# Side-chain swaps in a nanobody against CheW

The target is chemotaxis protein CheW from *Catenovulum agarivorans*.

Target sequence: MNKWVAFLINDTRYCCNIQQIKEVIPYSACNPFPGSNEYAEGILNIRGEIITIISGEKLLCDKNITQQNNILIIENDRQERIGLTVDKVDRIVEFDPAEIDTGVDTTSPNTTWVIGTINDANDLTVVVDFADLAAQQSSEVE

Starting nanobody, numbered sequentially along the chain: QVQLQESGGGLVQAGGSLRLSCAASGSDFSNDSMGWYRQAPGKQREFVAISLGDATLYAGSVKGRFTISRDNAKNTVYLQMNSLEPEDTAVYYCNVDRNYRDYWGQGTQVTVSA

Backbone model:
């Protein structure tokens, strides 16, 4: 799939394959969930489904200084879901995965979820993949 | 220099339908993401939908009820709004993001009565 959703966190643009993004919802305060991972904000009930909400700023930037106004609902191939808080949804872009530069040009402090970068008209976009994050969060809820 | 003009807003009863149009002037937008946002009084502008080619992404509150589409030959994006609810009442804005600059229309009022 060559279509990607770009979004902003703390003035950095990220993108994720559109197949992983189910919908966008406005930010809502989460119910805390003790014992979860270090970047989880809590849980939300979304149409009867309990979904773990992960702070995008903590996860990708190791910061907690920007108001996050949106949540991306992310789903992997096994239909495991998380929410990721972001500043805003930016746009849909098209590029072939082979165009991703897998070098060290990312400015993200946490690279666990980063697969590379795309440079378009002197603007750097960090390419991320959240399939394993969604799987990990489903396992931890058990 | 990029001008966006929305049309199709109005008053409709709950359960009804409206189709919004947004014509973009100036240049070819076939490779640009185009979308819709809305703002109710006293609220922040919120995402509704975006598209590029046949790819789309929706806000959860409108998914299944609203359909974004586009006619690249006319540089026009549409929003088909079905099963309207009073909570959909807002000014709807067309958006194009080109070269990391946002262009916005003037907005069209949609009012859904109970």
């Amino acid at each position: 799939m060559n279509k990607w959703v770009a979004f902003l966190i703390n003035d950095t643009r990220y993108c994720c394959n559109i197949q992983q993004i189910k919908e966008v919802i406005p930010y809502s305060a989460c119910n805390p969930f003790p014992g979860s991972n270090e970047y989880a904000e809590g849980i939300l009930n979304i149409r009867g489904e309990i979904i773990t909400i992960i702070s995008g700023e903590k996860l990708l930037c190791d910061k907690n200084i920007t108001q996050q106004n949106n949540i991306l609902i992310i789903e992997n191939d096994r239909q495991e879901r998380i929410g990721l808080t972001v500043d805003k949804v930016d746009r849909i872009v098209e590029f072939d995965p082979a165009e991703i530069d897998t070098g060290v040009d990312t400015t993200s402090p946490n690279t666990t979820w980063v697969i590379g970068t795309i440079n378009d008209a002197n603007d750097l976009t960090v390419v991320v993949d959240f399939a394993d994050l969604a799987a990990q969060q489903s396992s931890e809820v058990e | 220099q990029v001008q966006l003009q929305e049309s199709g807003g109005g008053l409709v009863q709950a359960g009804g339908s409206l189709r919004l149009s947004c014509a973009a002037s100036g240049s070819d937008f076939s490779n640009d993401s185009m979308g819709w946002y809305r703002q109710a009084p006293g609220k922040q502008r919120e995402f509704v939908a975006i598209s590029l080619g046949d790819a789309t992404l929706y806000a959860g509150s409108v998914k299944g009820r609203f359909t974004i589409s586009r006619d690249n030959a006319k540089n026009t994006v549409y929003l088909q709004m079905n099963s309207l609810e009073p909570e959909d009442t807002a000014v709807y804005y067309c958006n194009v993001d080109r070269n990391y600059r946002d262009y916005w229309g003037q907005g069209t009022q949609v009012t859904v009565s109970a």

Nothing here is measured: every structure and every effect on binding is a model's prediction.

## Around the target's Arg91 and Ile92

The binder's Ser33 touches target Arg91 and hydrogen-bonds to the Ile92 backbone, while its Tyr58 pairs backbone to backbone with target Val24. What would you anticipate from S33I/Y58S?

A large decline in predicted binding. The model cannot place this variant reliably. Isoleucine may be too bulky for position 33, though either swap could be responsible. The starting design remains the parent sequence.

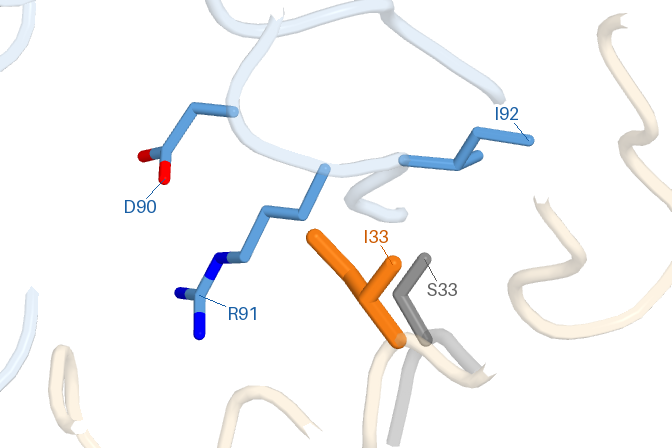
S33I overlaid on the parent's pose, with the old side chain gray, the new one orange and target Asp90, Arg91 and Ile92 blue. Each close-up shows one of several predicted models, with close polar atoms joined by dashes; the text counts only contacts that most of the models share.

The binder's Phe29 has no steady contact with CheW, whereas its Tyr100 rests against target Arg13, Arg91 and Asp123 and hydrogen-bonds to Asp120. If we make F29V/Y100L, do we lose affinity?

Yes, predicted affinity falls. Val29 also lacks a steady partner, and Leu100 reaches only target Asp123. The lost contacts may matter, but so may a change in how position 29 supports CDR1.

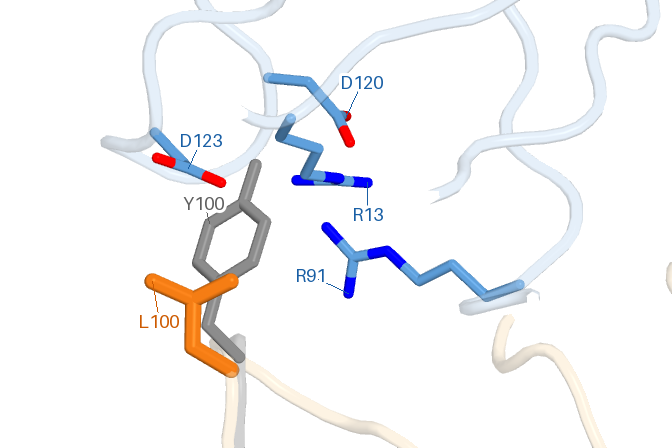
Y100L beside target Arg13, Arg91, Asp120 and Asp123.

In CDR2, the binder's Leu52 lies against target Ile92 and Val93. Does L52F impair binding?

No, modelled binding is about the same. The ring keeps target Ile92 and exchanges Val93 for Lys3 and Glu94, apparently an even trade. The parent sequence stays as it is.

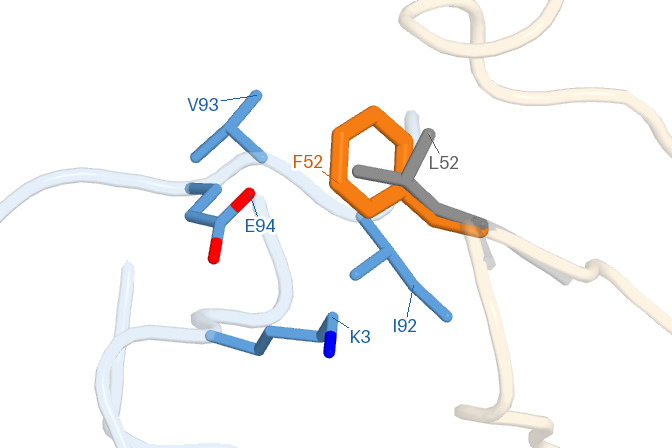
L52F with target Lys3, Ile92, Val93 and Glu94.

The binder's Ser33 meets target Arg91 and the Ile92 backbone, and its Leu52 meets target Ile92 and Val93. What would you expect from S33T/L52F?

An improvement in predicted binding, making this the parent sequence. Thr33 keeps serine's contacts, and Phe52 again touches target Lys3, Ile92 and Glu94. Since L52F alone changes little, the gain points to threonine, at least alongside Phe52. Its extra methyl group may tighten the fit while preserving the hydroxyl.

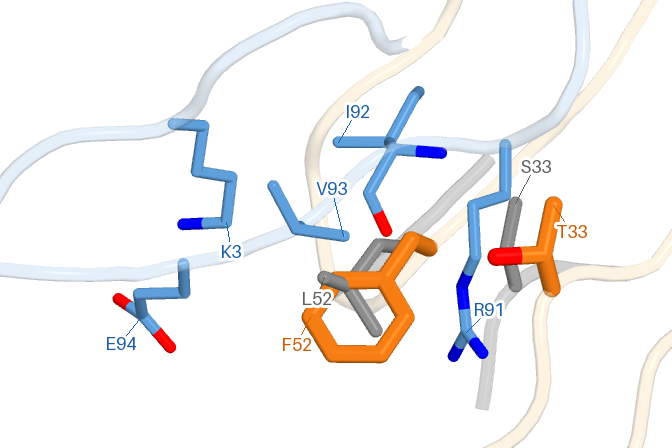
S33T/L52F with target Lys3, Arg91, Ile92, Val93 and Glu94.

## CDR2 and the binder's Tyr100

The binder's Ile50 sits against target Arg91 and Ile92. Its Tyr100 now touches target Arg13, Arg91, Asp120 and Ala121, hydrogen-bonding to Asp120. If we make I50N/Y100F, do we lose affinity?

Yes, computed affinity falls sharply, and no dependable arrangement of the complex emerges. Asparagine puts a polar group into a hydrophobic contact, and phenylalanine lacks tyrosine's hydroxyl. Either could contribute.

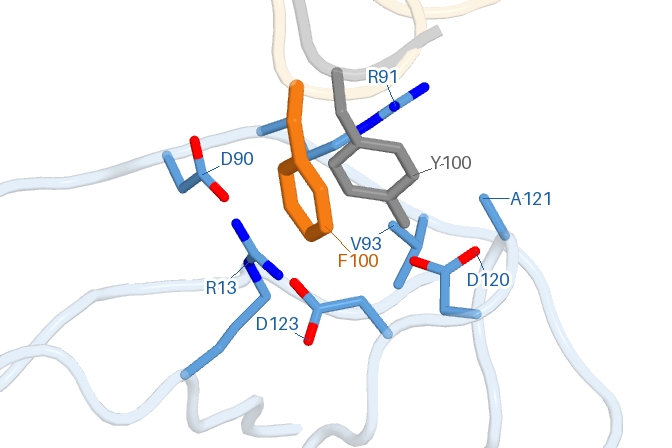
Y100F overlaid on the parent's pose, near target Arg13, Arg91, Asp120 and Ala121.

The binder's Phe52 and Ala55 both touch target Lys3 and Ile92, with the ring also reaching Glu94. Does F52E/A55L impair binding?

Yes, predicted binding is severely impaired, and the binder's placement becomes uncertain. Glutamate could be repelled by target Glu94, while leucine may overfill alanine's space.

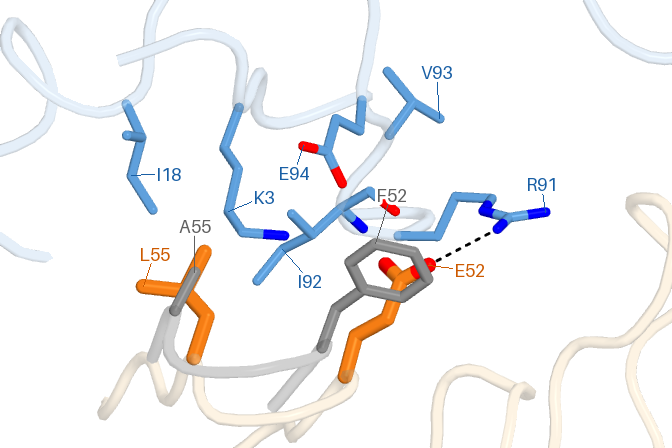
F52E/A55L among target Lys3, Ile18, Ile92 and Glu94.

The binder's Ile50 covers target Arg91 and Ile92, and its Phe52 spans target Lys3, Ile92 and Glu94. What outcome would you anticipate for I50V/F52S?

A steep decline in modelled binding, with no trustworthy contacts to inspect. Both side chains shrink, so together they probably leave target Ile92 less well covered.

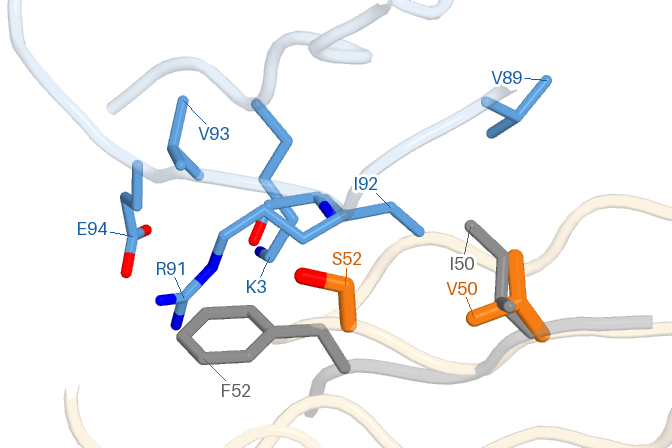
I50V/F52S overlaid on the parent's pose, near target Lys3, Arg91, Ile92 and Glu94.

The binder's Tyr58 shares a backbone hydrogen bond with target Val24, and its Tyr100 lies by target Arg13, Arg91, Asp120 and Ala121. Do we lose affinity with Y58D/Y100W?

Yes, predicted affinity drops a long way. Trp100 touches target Ala6, Arg13, Arg91, Val93 and Asp120, hydrogen-bonding to Arg91 and Asp120. However, Asp58 only grazes target Glu23 and Val24, and binder Asp102 comes near the like-charged target Asp90. The lost backbone bond and added repulsion may outweigh anything tryptophan offers.

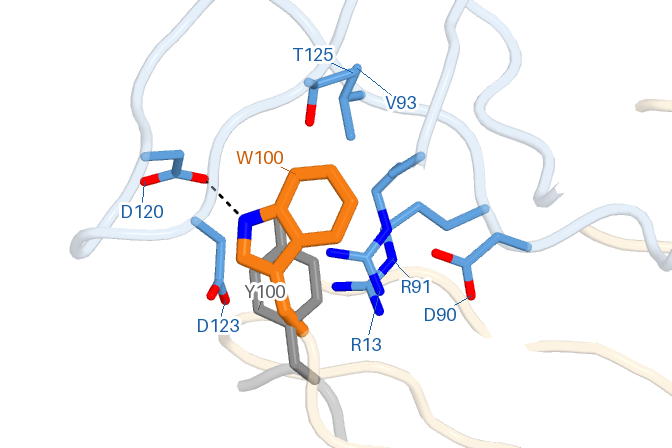
Y100W with target Arg13, Arg91, Val93 and Asp120.

## Binder positions 33 and 100, and the salt bridges

The binder's Thr33 touches target Arg91 and bonds to the Ile92 backbone, while its Tyr100 occupies the target patch around Arg13 and Asp120. Does T33W/Y100V impair binding?

Yes, greatly, according to the prediction, which finds no convincing way to dock the variant. Tryptophan plausibly crowds the target strand, although its effect cannot be separated from valine's.

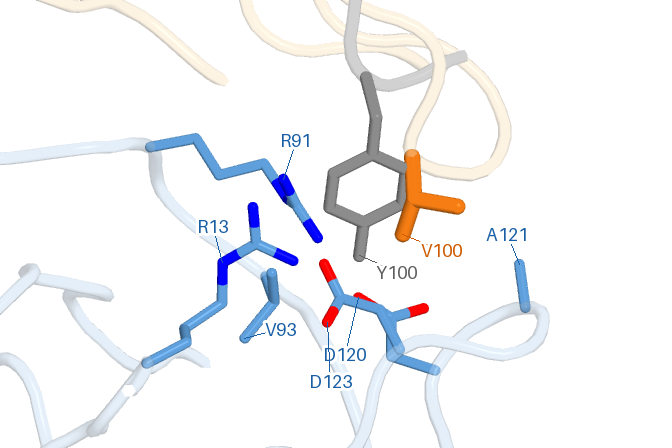
Y100V near target Arg13, Arg91, Asp120 and Ala121.

Suppose only the binder's Thr33 changes, where it meets target Arg91 and the Ile92 backbone. What would you expect from T33Y?

A large decline in computed binding, with the binder's position unresolved. This time position 33 alone is responsible. Tyrosine has a hydroxyl too, but carries it beyond a ring that probably cannot fit where serine and threonine do.

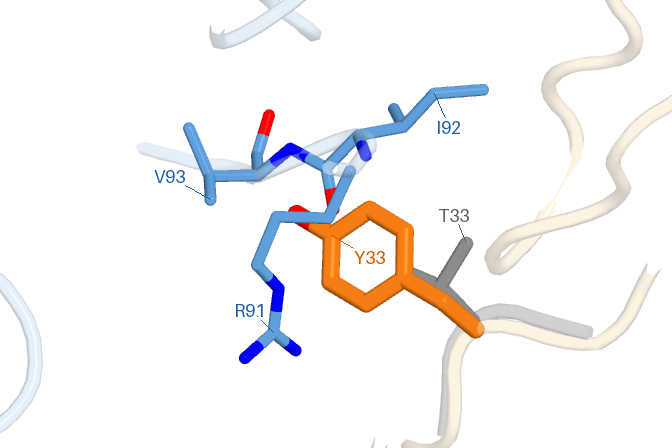
T33Y overlaid on the parent's pose, beside target Arg91, Ile92 and Val93.

The binder's Asp54, in CDR2, forms a salt bridge with target Lys3, and its Tyr100 leans on target Arg13 and Arg91 while bonding to Asp120. If we make D54T/Y100G, do we lose affinity?

Yes, expected affinity falls heavily, and the model settles on no reliable complex. Losing the charge pair could be costly, and glycine might also loosen CDR3.

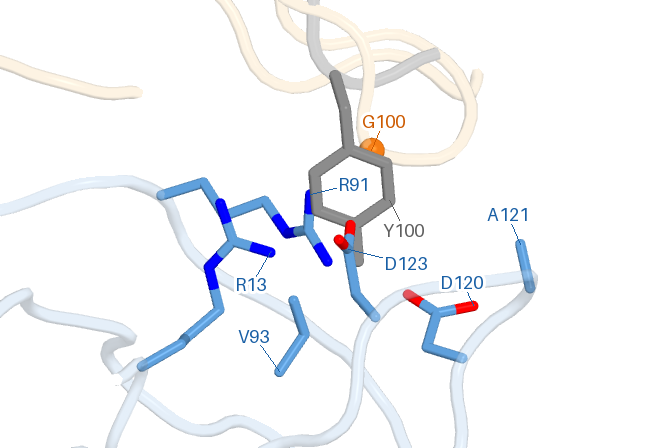
Y100G with target Arg13, Arg91, Asp120 and Asp123.

With binder Thr33 still against target Arg91 and Ile92, and binder Tyr100 still bonded to target Asp120, does T33S/Y100N impair binding?

Yes, predicted binding weakens. Ser33 keeps threonine's contacts, and Asn100 hydrogen-bonds to target Arg13, Arg91 and Asp123. Binder Tyr37 gains a bond to the target's Val89 backbone, while binder Asp102 approaches the negative target Asp90. The new bonds apparently fail to offset some combination of that repulsion, the missing methyl and the missing ring.

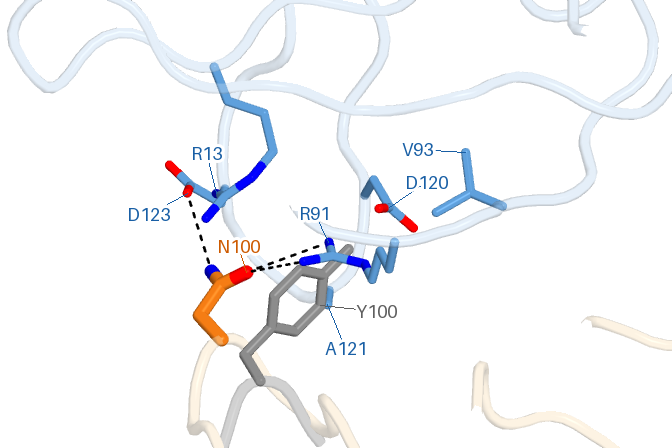
Y100N among target Arg13, Arg91, Asp120 and Asp123.

The binder's Asp102, in CDR3, makes a salt bridge with target Lys88, and its Thr33 bonds to the target's Ile92 backbone. What would you anticipate from T33Y/D102Q?

A severe decline in predicted binding, without a credible docked structure. T33Y does this by itself, so the variant says little about the value of Asp102.

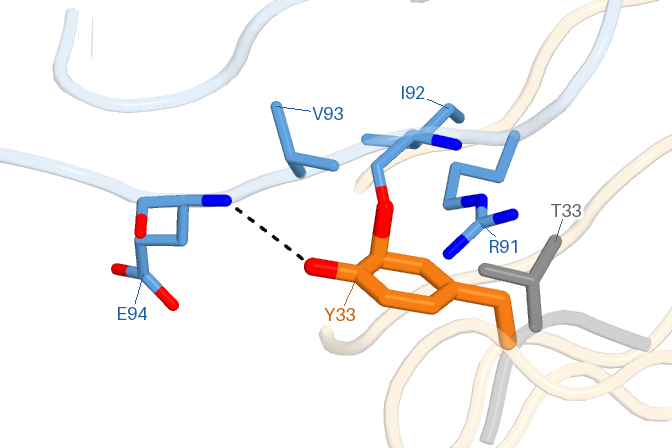
T33Y next to target Arg91, Ile92, Val93 and Glu94.

## Along CDR2 and CDR3

The binder's Leu57 nestles among target Val5, Ile21 and Val24. If we make L57R, do we lose affinity?

Yes, modelled affinity plunges, and the binding geometry becomes doubtful. This hydrophobic patch probably cannot accommodate a long, charged side chain. The parent sequence still carries only S33T/L52F.

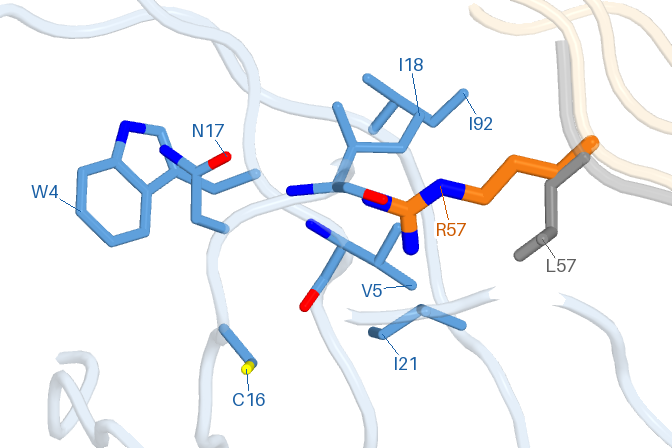
L57R overlaid on the parent's pose, near target Val5, Ile18, Ile21 and Ile92.

The binder's Arg98, in CDR3, makes no lasting contact with the target. Does R98L impair binding?

No, it improves predicted binding and joins the parent sequence. Leu98 has no steady target partner either, so the contacts do not explain the gain. An effect on loop shape is one possibility.

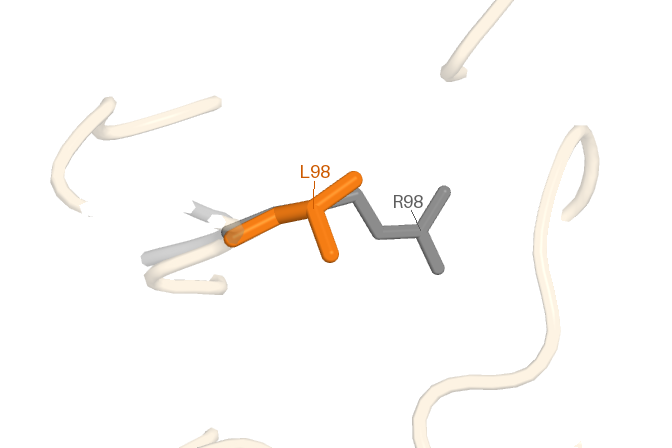
R98L, with no target residue close enough to be drawn.

The binder's Gly53 has no regular partner on CheW. Its Asp97 lies against target Arg91 in a salt bridge, but also near the like-charged target Asp90. What would you expect from G53K/D97N?

An improvement in computed binding, and both swaps enter the parent sequence. Lys53 forms a salt bridge with target Glu94. Asn97 still touches target Arg91 and hydrogen-bonds to the side chain and backbone of Asp90. Both the added attraction and the relieved repulsion could help, and neither is tested alone.

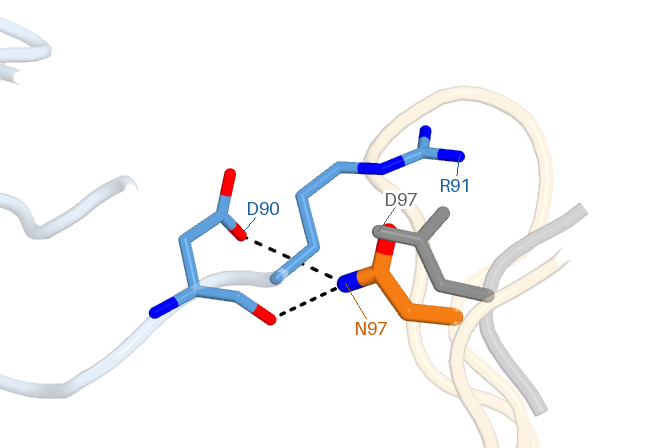
D97N beside target Asp90 and Arg91.

The binder's Thr56 just brushes target Ile18, and its Tyr100 now rests on target Arg13, Arg91 and Asp123. If we make T56I/Y100P, do we lose affinity?

No, predicted affinity is roughly kept, and the parent sequence is unchanged. Ile56 skims target Ile18 and Ile92, while Pro100 makes no steady contact. Binder Asn99 now lies against target Arg91, which may compensate. The tyrosine seems dispensable in this setting.

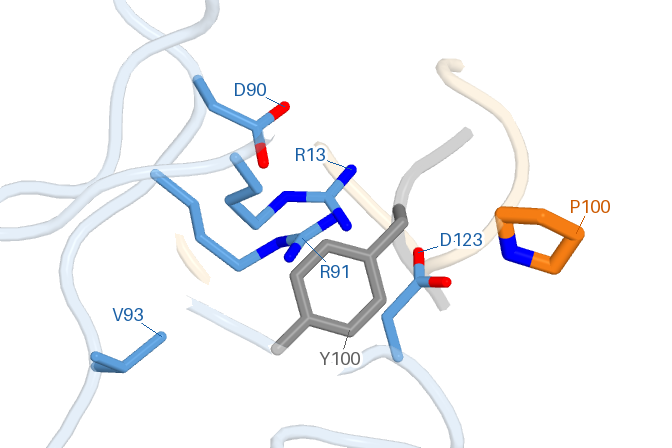
Y100P with target Arg13, Arg91 and Asp123.

## The whole interface

The best design carries S33T/L52F/G53K/D97N/R98L. It is predicted to bind far better than the starting nanobody, with a confidently modelled interface.

Final sequence: QVQLQESGGGLVQAGGSLRLSCAASGSDFSNDTMGWYRQAPGKQREFVAISFKDATLYAGSVKGRFTISRDNAKNTVYLQMNSLEPEDTAVYYCNVNLNYRDYWGQGTQVTVSA

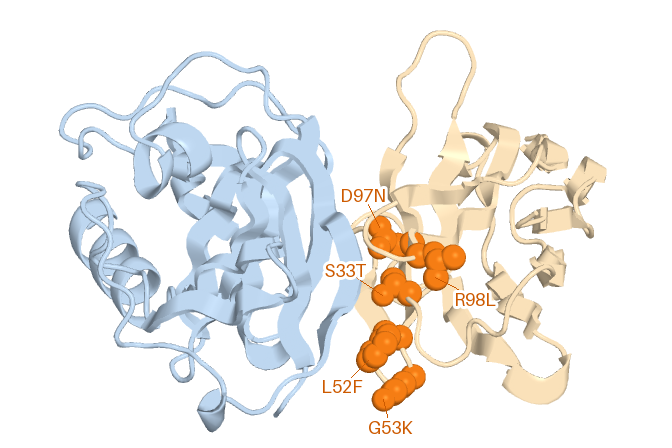
The final complex, with the target pale blue, the binder pale orange and side chains that differ from the start as orange spheres.

What does CheW want from a binder?

The predictions favor a close fit along the target strand from Lys88 to Glu94. Binder position 33 suits a small side chain that can hydrogen-bond to the target's Ile92 backbone, with threonine the best tried. Hydrophobic residues at binder positions 50 and 52 cover that same isoleucine. Nearby, binder Leu57 and Phe47 meet the nonpolar patch around target Val24, whose backbone pairs with those of binder Tyr58 and Gly60.

Around this core, the predictions favor complementary charges: binder Asp32, Lys53, Asp54 and Asp102 pair with target Arg91, Glu94, Lys3 and Lys88, respectively. The best design also sets a neutral amide at binder position 97 opposite target Asp90, and leucine is preferred to arginine at binder position 98 for reasons the contacts leave open. The need for binder Tyr100 is uncertain, since it is never changed alone and one variant does as well without it.

The predictions argue most directly against a bulky ring at binder position 33 and arginine at 57. Paired swaps also caution, less firmly, against smaller or polar residues at 50 and 52, removing the charge at 54, and replacing Tyr58 with a small polar residue.